# Shaping a minibinder for a type VI secretion lipoprotein

The target is a type VI secretion system-associated lipoprotein from a BD1-7 clade bacterium: MKSRLNPLTKMAALLTATMMLLLSTACSSNKNKDLEVDTYLNTSSTINPDISGESRPVNLSIFYLTDVSNFTKAGFYDLYSKPEQTLGDQLLKVTRLQAQADEDKEIELDAPPETKAIAVIAAFRDVDQAKWGDHVLTPEKCFMGCKPGLKGEELVIEVKRLSVDIALKD

The starting design is a 72-residue minibinder: QERKELQKQFLDYHQDFIAKLAKKGDNYILTDEDEKFFAAFFELFEQYRKSDAKFPPNDEDFLKFLEEFLKQ

The predicted pose of the binder on its target:
Amino acid sequence: MKSRLNPLTKMAALLTATMMLLLSTACSSNKNKDLEVDTYLNTSSTINPDISGESRPVNLSIFYLTDVSNFTKAGFYDLYSKPEQTLGDQLLKVTRLQAQADEDKEIELDAPPETKAIAVIAAFRDVDQAKWGDHVLTPEKCFMGCKPGLKGEELVIEVKRLSVDIALKD
Amino acid sequence: QERKELQKQFLDYHQDFIAKLAKKGDNYILTDEDEKFFAAFFELFEQYRKSDAKFPPNDEDFLKFLEEFLKQ
Repeated sequence: MKSRLNPLTKMAALLTATMMLLLSTACSSNKNKDLEVDTYLNTSSTINPDISGESRPVNLSIFYLTDVSNFTKAGFYDLYSKPEQTLGDQLLKVTRLQAQADEDKEIELDAPPETKAIAVIAAFRDVDQAKWGDHVLTPEKCFMGCKPGLKGEELVIEVKRLSVDIALKD
Repeated sequence: QERKELQKQFLDYHQDFIAKLAKKGDNYILTDEDEKFFAAFFELFEQYRKSDAKFPPNDEDFLKFLEEFLKQ
């Protein structure tokens, strides 16, 4: 059993992973300048409890989307591990961060100008009991035509014991 | 069931790994370097799972894999 994890097997797996990683990084945002979006990340003291009930950090994945249809159909694991394949051409960009318990922080997200929705998922340990995902639609800004517009908008991401929410700040 | 428990163990393991990369304070957002290993970590796990080895892996053996990969 342990011989199947020898250095040769490990080296082959690492090379394969590196090749796949290089291919996945080809999907970058377009050349237009991304918009800085002030985002308030608020977390409760009880987020993501482990087996003993102790609060633990939680990984967040933020998706910038042209359409929410693939996101709303998808399961957590596919979004977490293979978001490019799962979301397809609706995905503009992914930003990942780790949320700590009991913090209120302002972070800067850089959103592609074509963004029509921002979605978030949280990798709660007890994902089956969690509200692990949410999304918010960008408002439409109509000046010389109608375009999605995050300029001047702020976001709030709230993480509680087993839930994540995202909204525009009003 | 066994599949659900495996998923929970994987999420715990992955989040502990990311916590070692992330810095507290100003480093909430994963860097481009960290992002490259995020998907690779999943692919290594999937290949490990297919190898008939029991999950979760021995922590020392798996960390040696990652350390070797990260050192180049």

The target's site combines an aromatic patch (F76, Y77, Y80), strands carrying N59, R96 and Q98, and charged residues including R56, R125 and D128. The binder meets it with two helices and the loop between them.

All structures and binding effects here are computed, not measured, and may be mistaken. Each trial makes substitutions in the best design so far and is compared with it.

## The aromatic patch and the binder's loop

What do H14Q in helix 1 and F42N in helix 2 do?

Prediction: The variant is far less likely to bind, by the model, and has no reliable pose. Binder H14 normally hydrogen-bonds to and rests against target Y80, while F42 covers target Y77 and S81. Trading both rings for amides probably leaves this patch poorly covered.

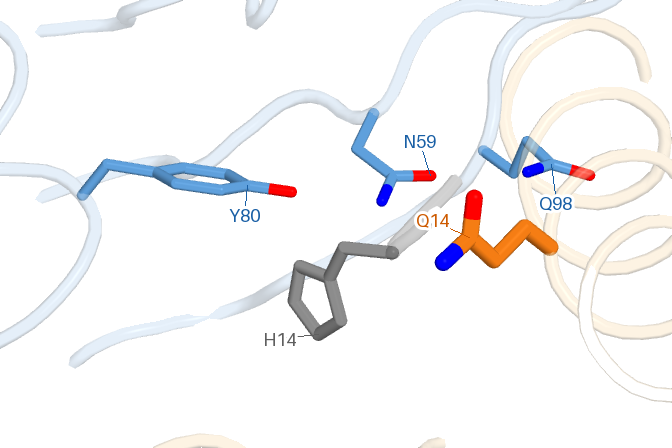
H14Q overlaid on the earlier pose near N59, Y80 and Q98, with the old side chain gray, the new orange and target residues blue. Dashes in these pictures mark polar contacts in a single prediction; a bond that most other predictions lack is treated as absent in the text.

How about Y28T, L30F and T31S in the loop, with F42I?

Prediction: Affinity increases, and all four carry forward. Binder T28 gives up target E103 for packing on L97, F30 additionally reaches Q98, and both keep their backbone hydrogen bonds to the strand. S31 makes no lasting contact, while I42 trades target Y77 for Y80. The nonpolar fit may be closer, though no substitution is isolated.

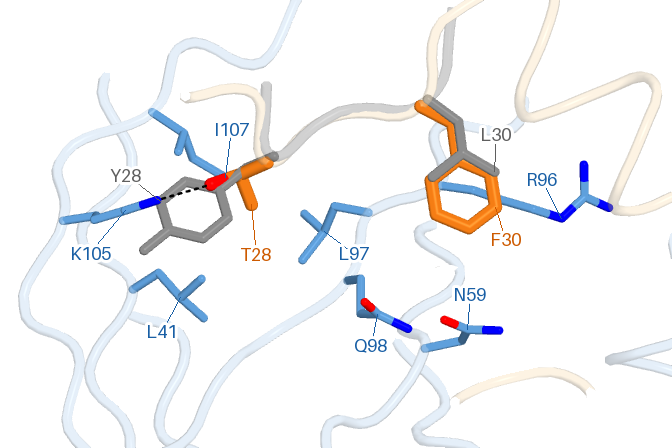
Y28T and L30F beside target R96, L97, Q98 and K105.

## Along helix 1

What happens with I18F alone?

Prediction: The design is expected to bind better, so F18 stays. The contacts do not readily explain this: I18 lies against target Q98, whereas F18 only grazes N59 and Q98. Elsewhere, binder E46 gains packing on target Y77.

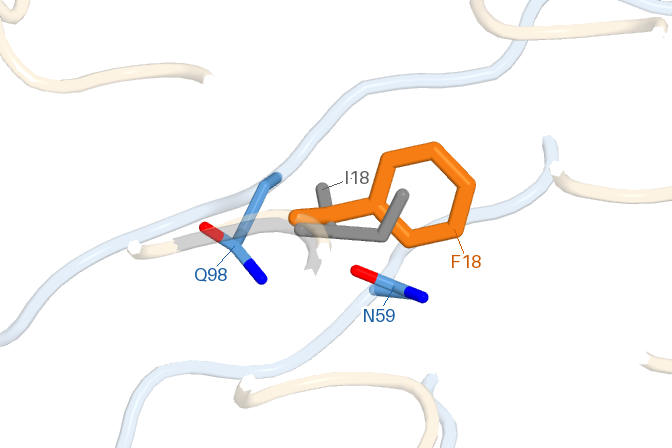
I18F beside target N59 and Q98.

What follows from Q15R, D16E, A19K and I42V?

Prediction: Affinity falls steeply. Binder Q15 normally nestles against target V58 and N59, hydrogen-bonding to the backbone of N59 and A123. In the shifted pose, R15 instead sits near target R125, where repulsion is plausible. The substitutions at 16 and 19 lose their respective contacts with target R56 and P57, and V42 loses Y80.

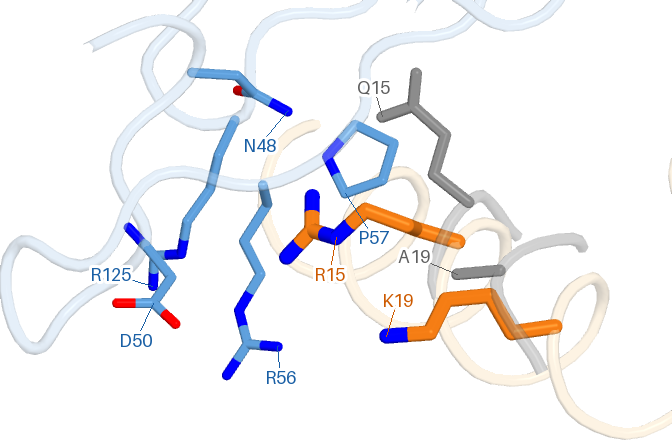
Q15R and A19K near target R56, P57 and R125, with the old binder overlaid on the new pose.

Does K8R make a difference?

Prediction: Affinity is essentially unchanged, and K8 remains. Arginine still leans on target R125 but loses the salt bridge to D126. It also avoids lysine's close like-charge approach to R125, so the effects may cancel.

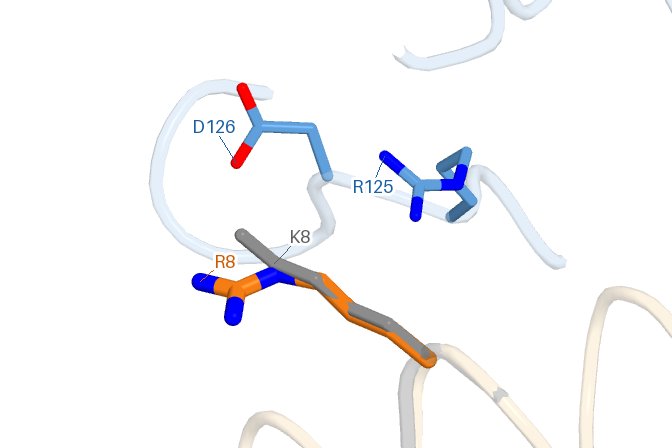
K8R beside target R125 and D126.

What about K8E, L11H, Q15E and F45R?

Prediction: This variant binds much worse in the model. Binder E8 and E15 form salt bridges with target R125, but the pose moves. Position 11 leaves target F76 and Y80, and position 15 loses its backbone partners, although R45 still touches Y77. The new charge pairs apparently cannot make up for the original fit.

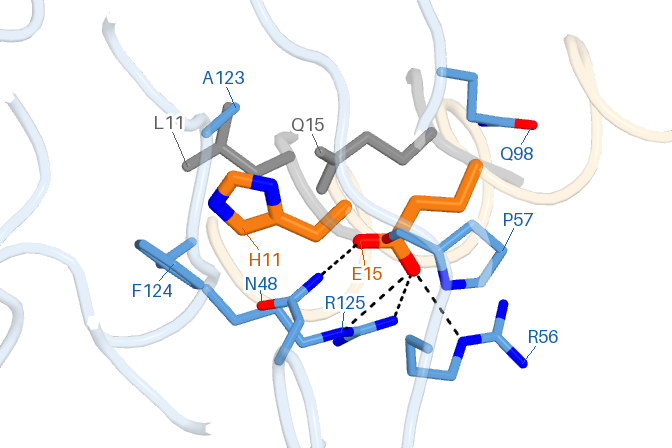
Q15E and L11H near target N48, R56 and R125.

How does the binder respond to H14Y, Q15L, T28L and E35W?

Prediction: Binding becomes far less likely, with no dependable pose. Leucines cannot supply the side-chain hydrogen bonds of binder Q15 and T28, tryptophan cannot replace E35's salt bridge to target R96, and tyrosine adds bulk beside target Y80. Any of these could contribute.

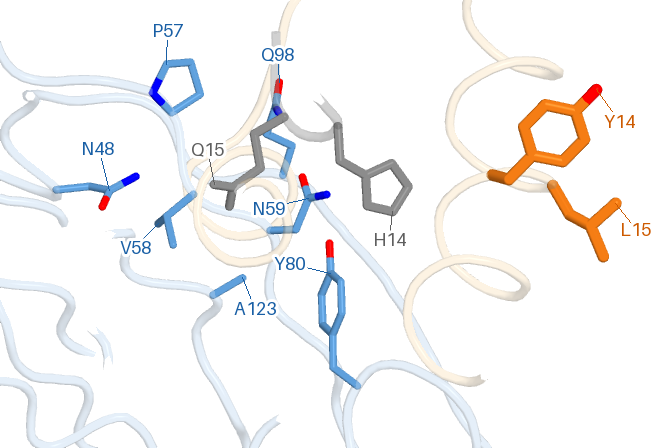
Q15L and H14Y overlaid on the earlier pose near target N59, Y80 and A123.

What is the effect of Q15N with F18L?

Prediction: The pair is expected to reduce affinity. The shorter N15 keeps its hydrogen bonds to the target backbone but loses packing on V58 and N59, even as L18 settles against N59. Binder positions 15 and 19 also lose their backbone hydrogen bonds to target Q98.

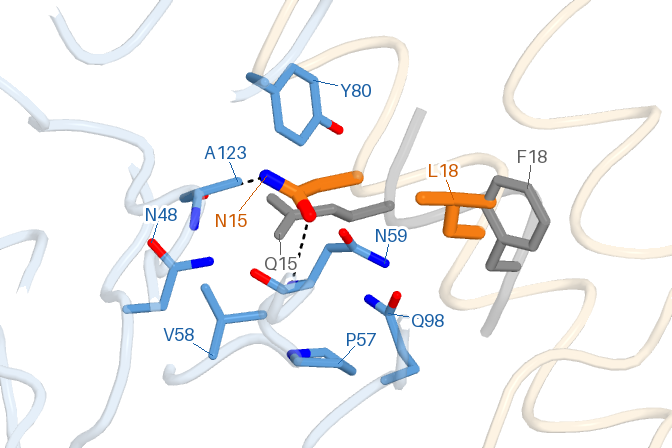
Q15N and F18L near target V58, N59, Q98 and A123.

## Helix 2 and the flanking arginines

Where do A19I, E35Q, F38M and I42V lead?

Prediction: Affinity is much lower. Binder I19 still touches target P57 but loses the hydrogen bond to Q98, and neutral Q35 swaps the R96 salt bridge for packing and a hydrogen bond. Neither M38 nor V42 reaches target Y80, and the pose shifts, suggesting that covering this ring matters.

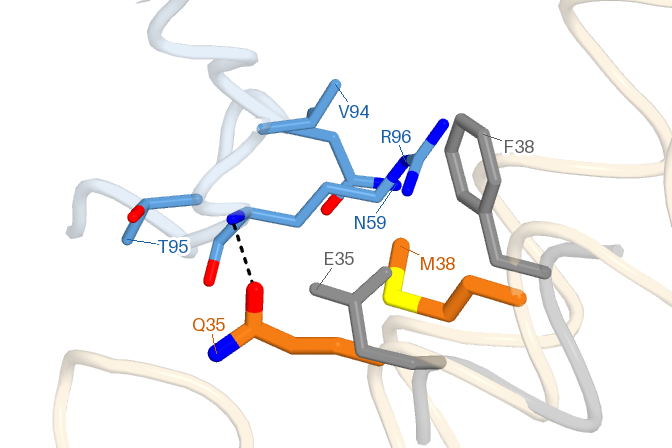
E35Q and F38M near target T95 and R96, with the old binder overlaid on the new pose.

What comes of F18L, I29Y, F45I and E46Y?

Prediction: The model finds binding far less likely and settles on no convincing pose. Binder F45 and E46 normally engage target Y77, and these substitutions remove a ring and a carboxylate there. Y29 also adds bulk where isoleucine only brushes the target's strands. The share of each, and of L18, is unclear.

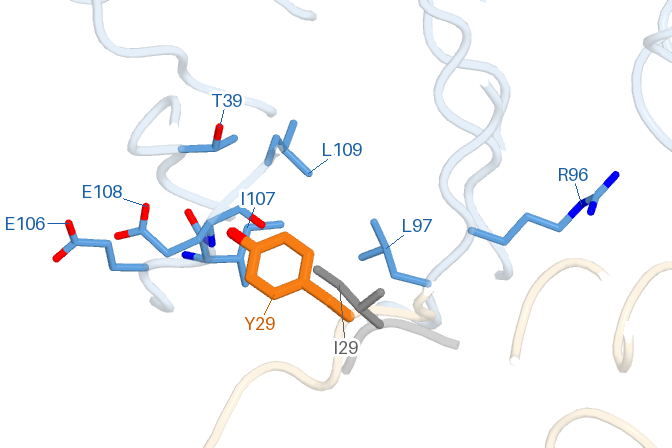
I29Y overlaid on the earlier pose near target R96, L97 and E108.

How does Q15N fare alongside E46D?

Prediction: Affinity holds about level, and neither is adopted. Binder D46 retains the hydrogen bond to target Y77. This time N15 packs against target P57 and V58 while keeping its hydrogen bonds. Asparagine can evidently serve here, so the earlier decline may reflect its pairing with F18L.

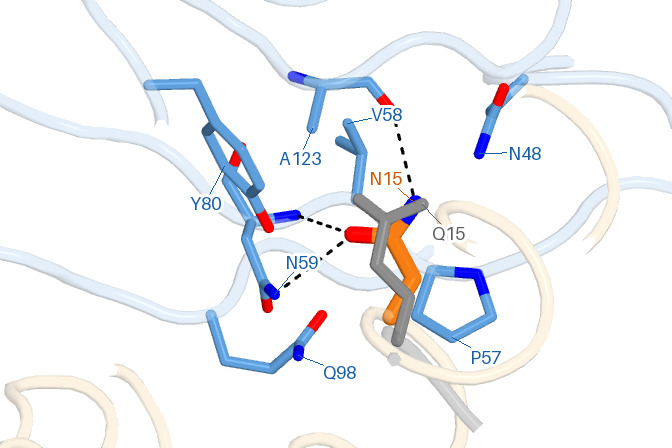
Q15N among target P57, V58, N59 and A123.

And E35D by itself?

Prediction: Affinity barely changes, so E35 stays. Aspartate preserves the salt bridge to target R96, suggesting some freedom in the length of this acidic side chain.

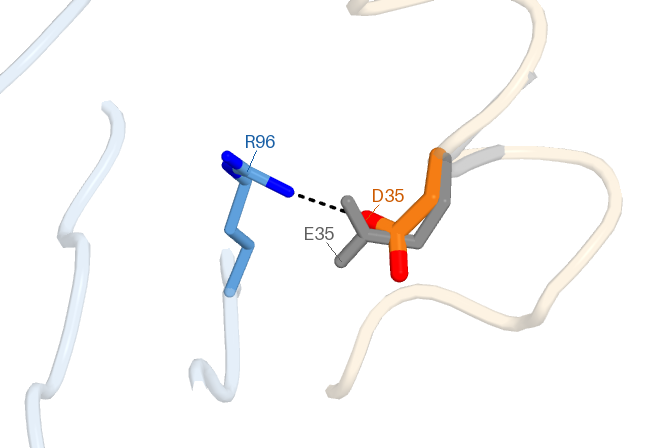
E35D beside target R96, with the old binder overlaid on the new pose.

What do D12R and E35L bring?

Prediction: A large drop in affinity is expected. Binder R12 replaces a salt bridge to target R125 with a like-charge encounter, despite hydrogen-bonding to its backbone. L35 touches target R96 without balancing its charge. The pose shifts, and binder K4 loses its salt bridge to target D128. Both arginines plausibly prefer acidic partners.

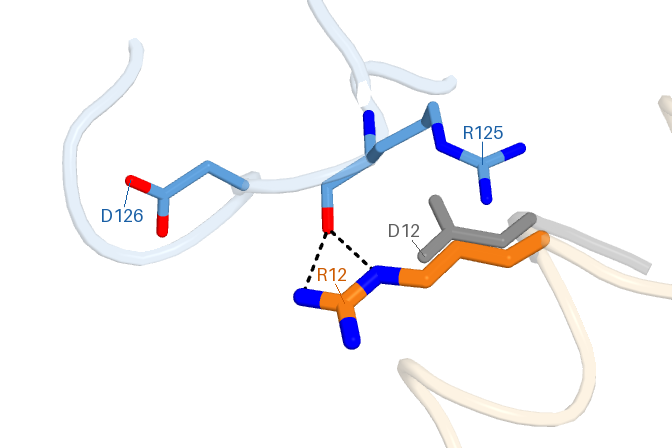
D12R near target R125 and D126, with the old binder overlaid on the new pose.

## Around target N59 and Y77

What results from Q15M, D16N, F30E and F45L?

Prediction: Binding is far less likely, and no trustworthy pose emerges. The binder gives up Q15's amide, D16's charge opposite target R56, and the rings lying on target L97 and Y77. These losses cannot be ranked individually.

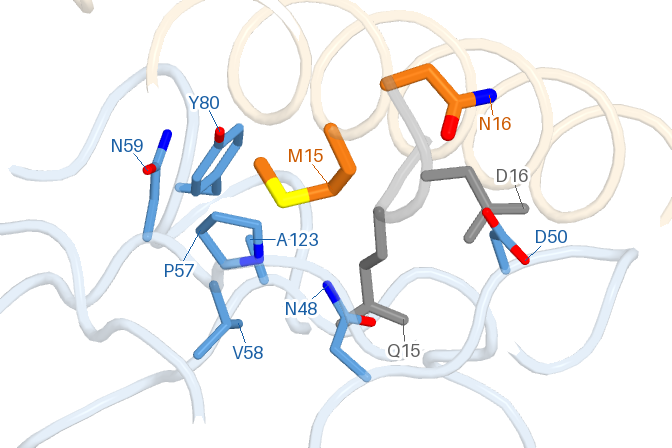
Q15M and D16N near target P57, N59 and A123.

What about F45Y with D61E in helix 3?

Prediction: The design binds far better in the model, and both carry forward. Binder Y45 packs against target Y77 as phenylalanine does, position 61 has no lasting target contact before or after, and binder L11 loses its packing on target Y80. The contacts leave the gain unexplained, and neither substitution is tested alone.

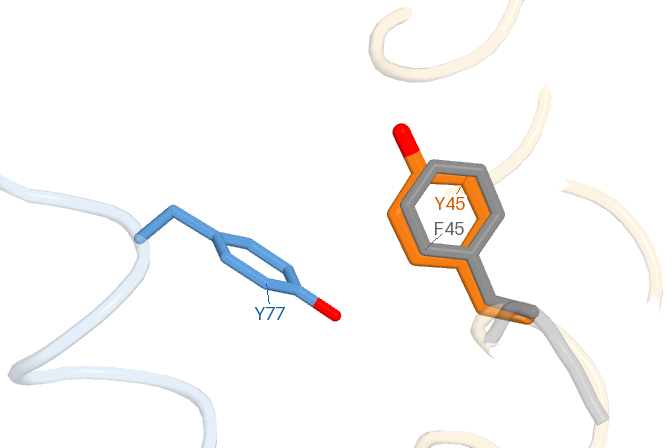
F45Y beside target Y77.

How do Q15M and S51K play out?

Prediction: Affinity decreases, and both are set aside. Binder M15 packs against target P57, V58 and N59 but cannot reproduce glutamine's hydrogen bonds to the target backbone, a plausible cost. Binder A19 also slips off P57, while loop position 51 remains without a steady target contact.

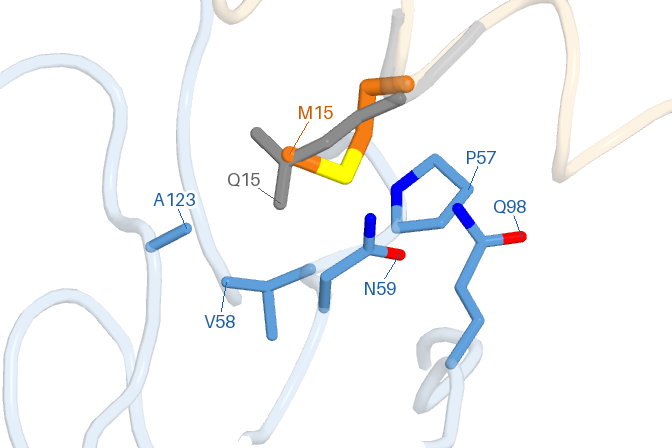
Q15M near target P57, N59 and A123, with the old binder overlaid on the new pose.

## What this target wants

The best design overall carries I18F, Y28T, L30F, T31S, F42I, F45Y and D61E, and is predicted to bind far better than the start: QERKELQKQFLDYHQDFFAKLAKKGDNTIFSDEDEKFFAAFIELYEQYRKSDAKFPPNDEEFLKFLEEFLKQ

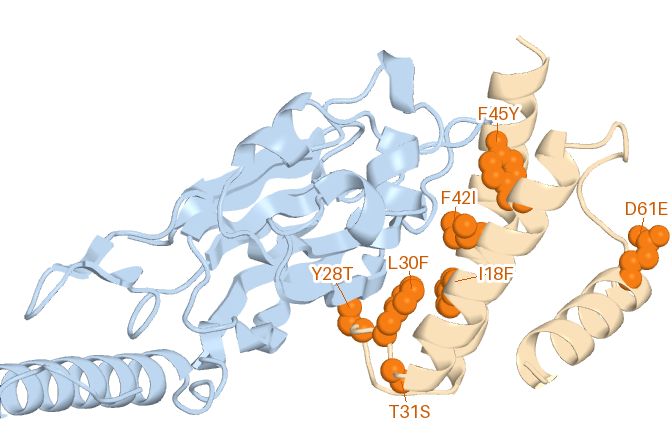
The final complex, with the target pale blue, the binder pale orange and changed side chains as orange spheres.

The predictions favor a neutral amide at binder position 15, hydrogen-bonded to the backbone of target N59 and A123. They favor acids at binder 12, 16 and 35, facing target R125, R56 and R96, with binder K4 opposite target D128.

In the preferred design, binder H14, F38 and I42 cover target Y80, while Y45, E46 and R49 surround target Y77. Binder T28 and F30 pair with the target's strand through their backbones and pack against L97. Phenylalanine is favored over isoleucine at binder 18, for unclear reasons.

The predictions argue against charged or nonpolar side chains at binder 15, losing the acids, shrinking 42 to valine, or removing the ring at 45. These cautions come from combined substitutions, so each is an inference about its position.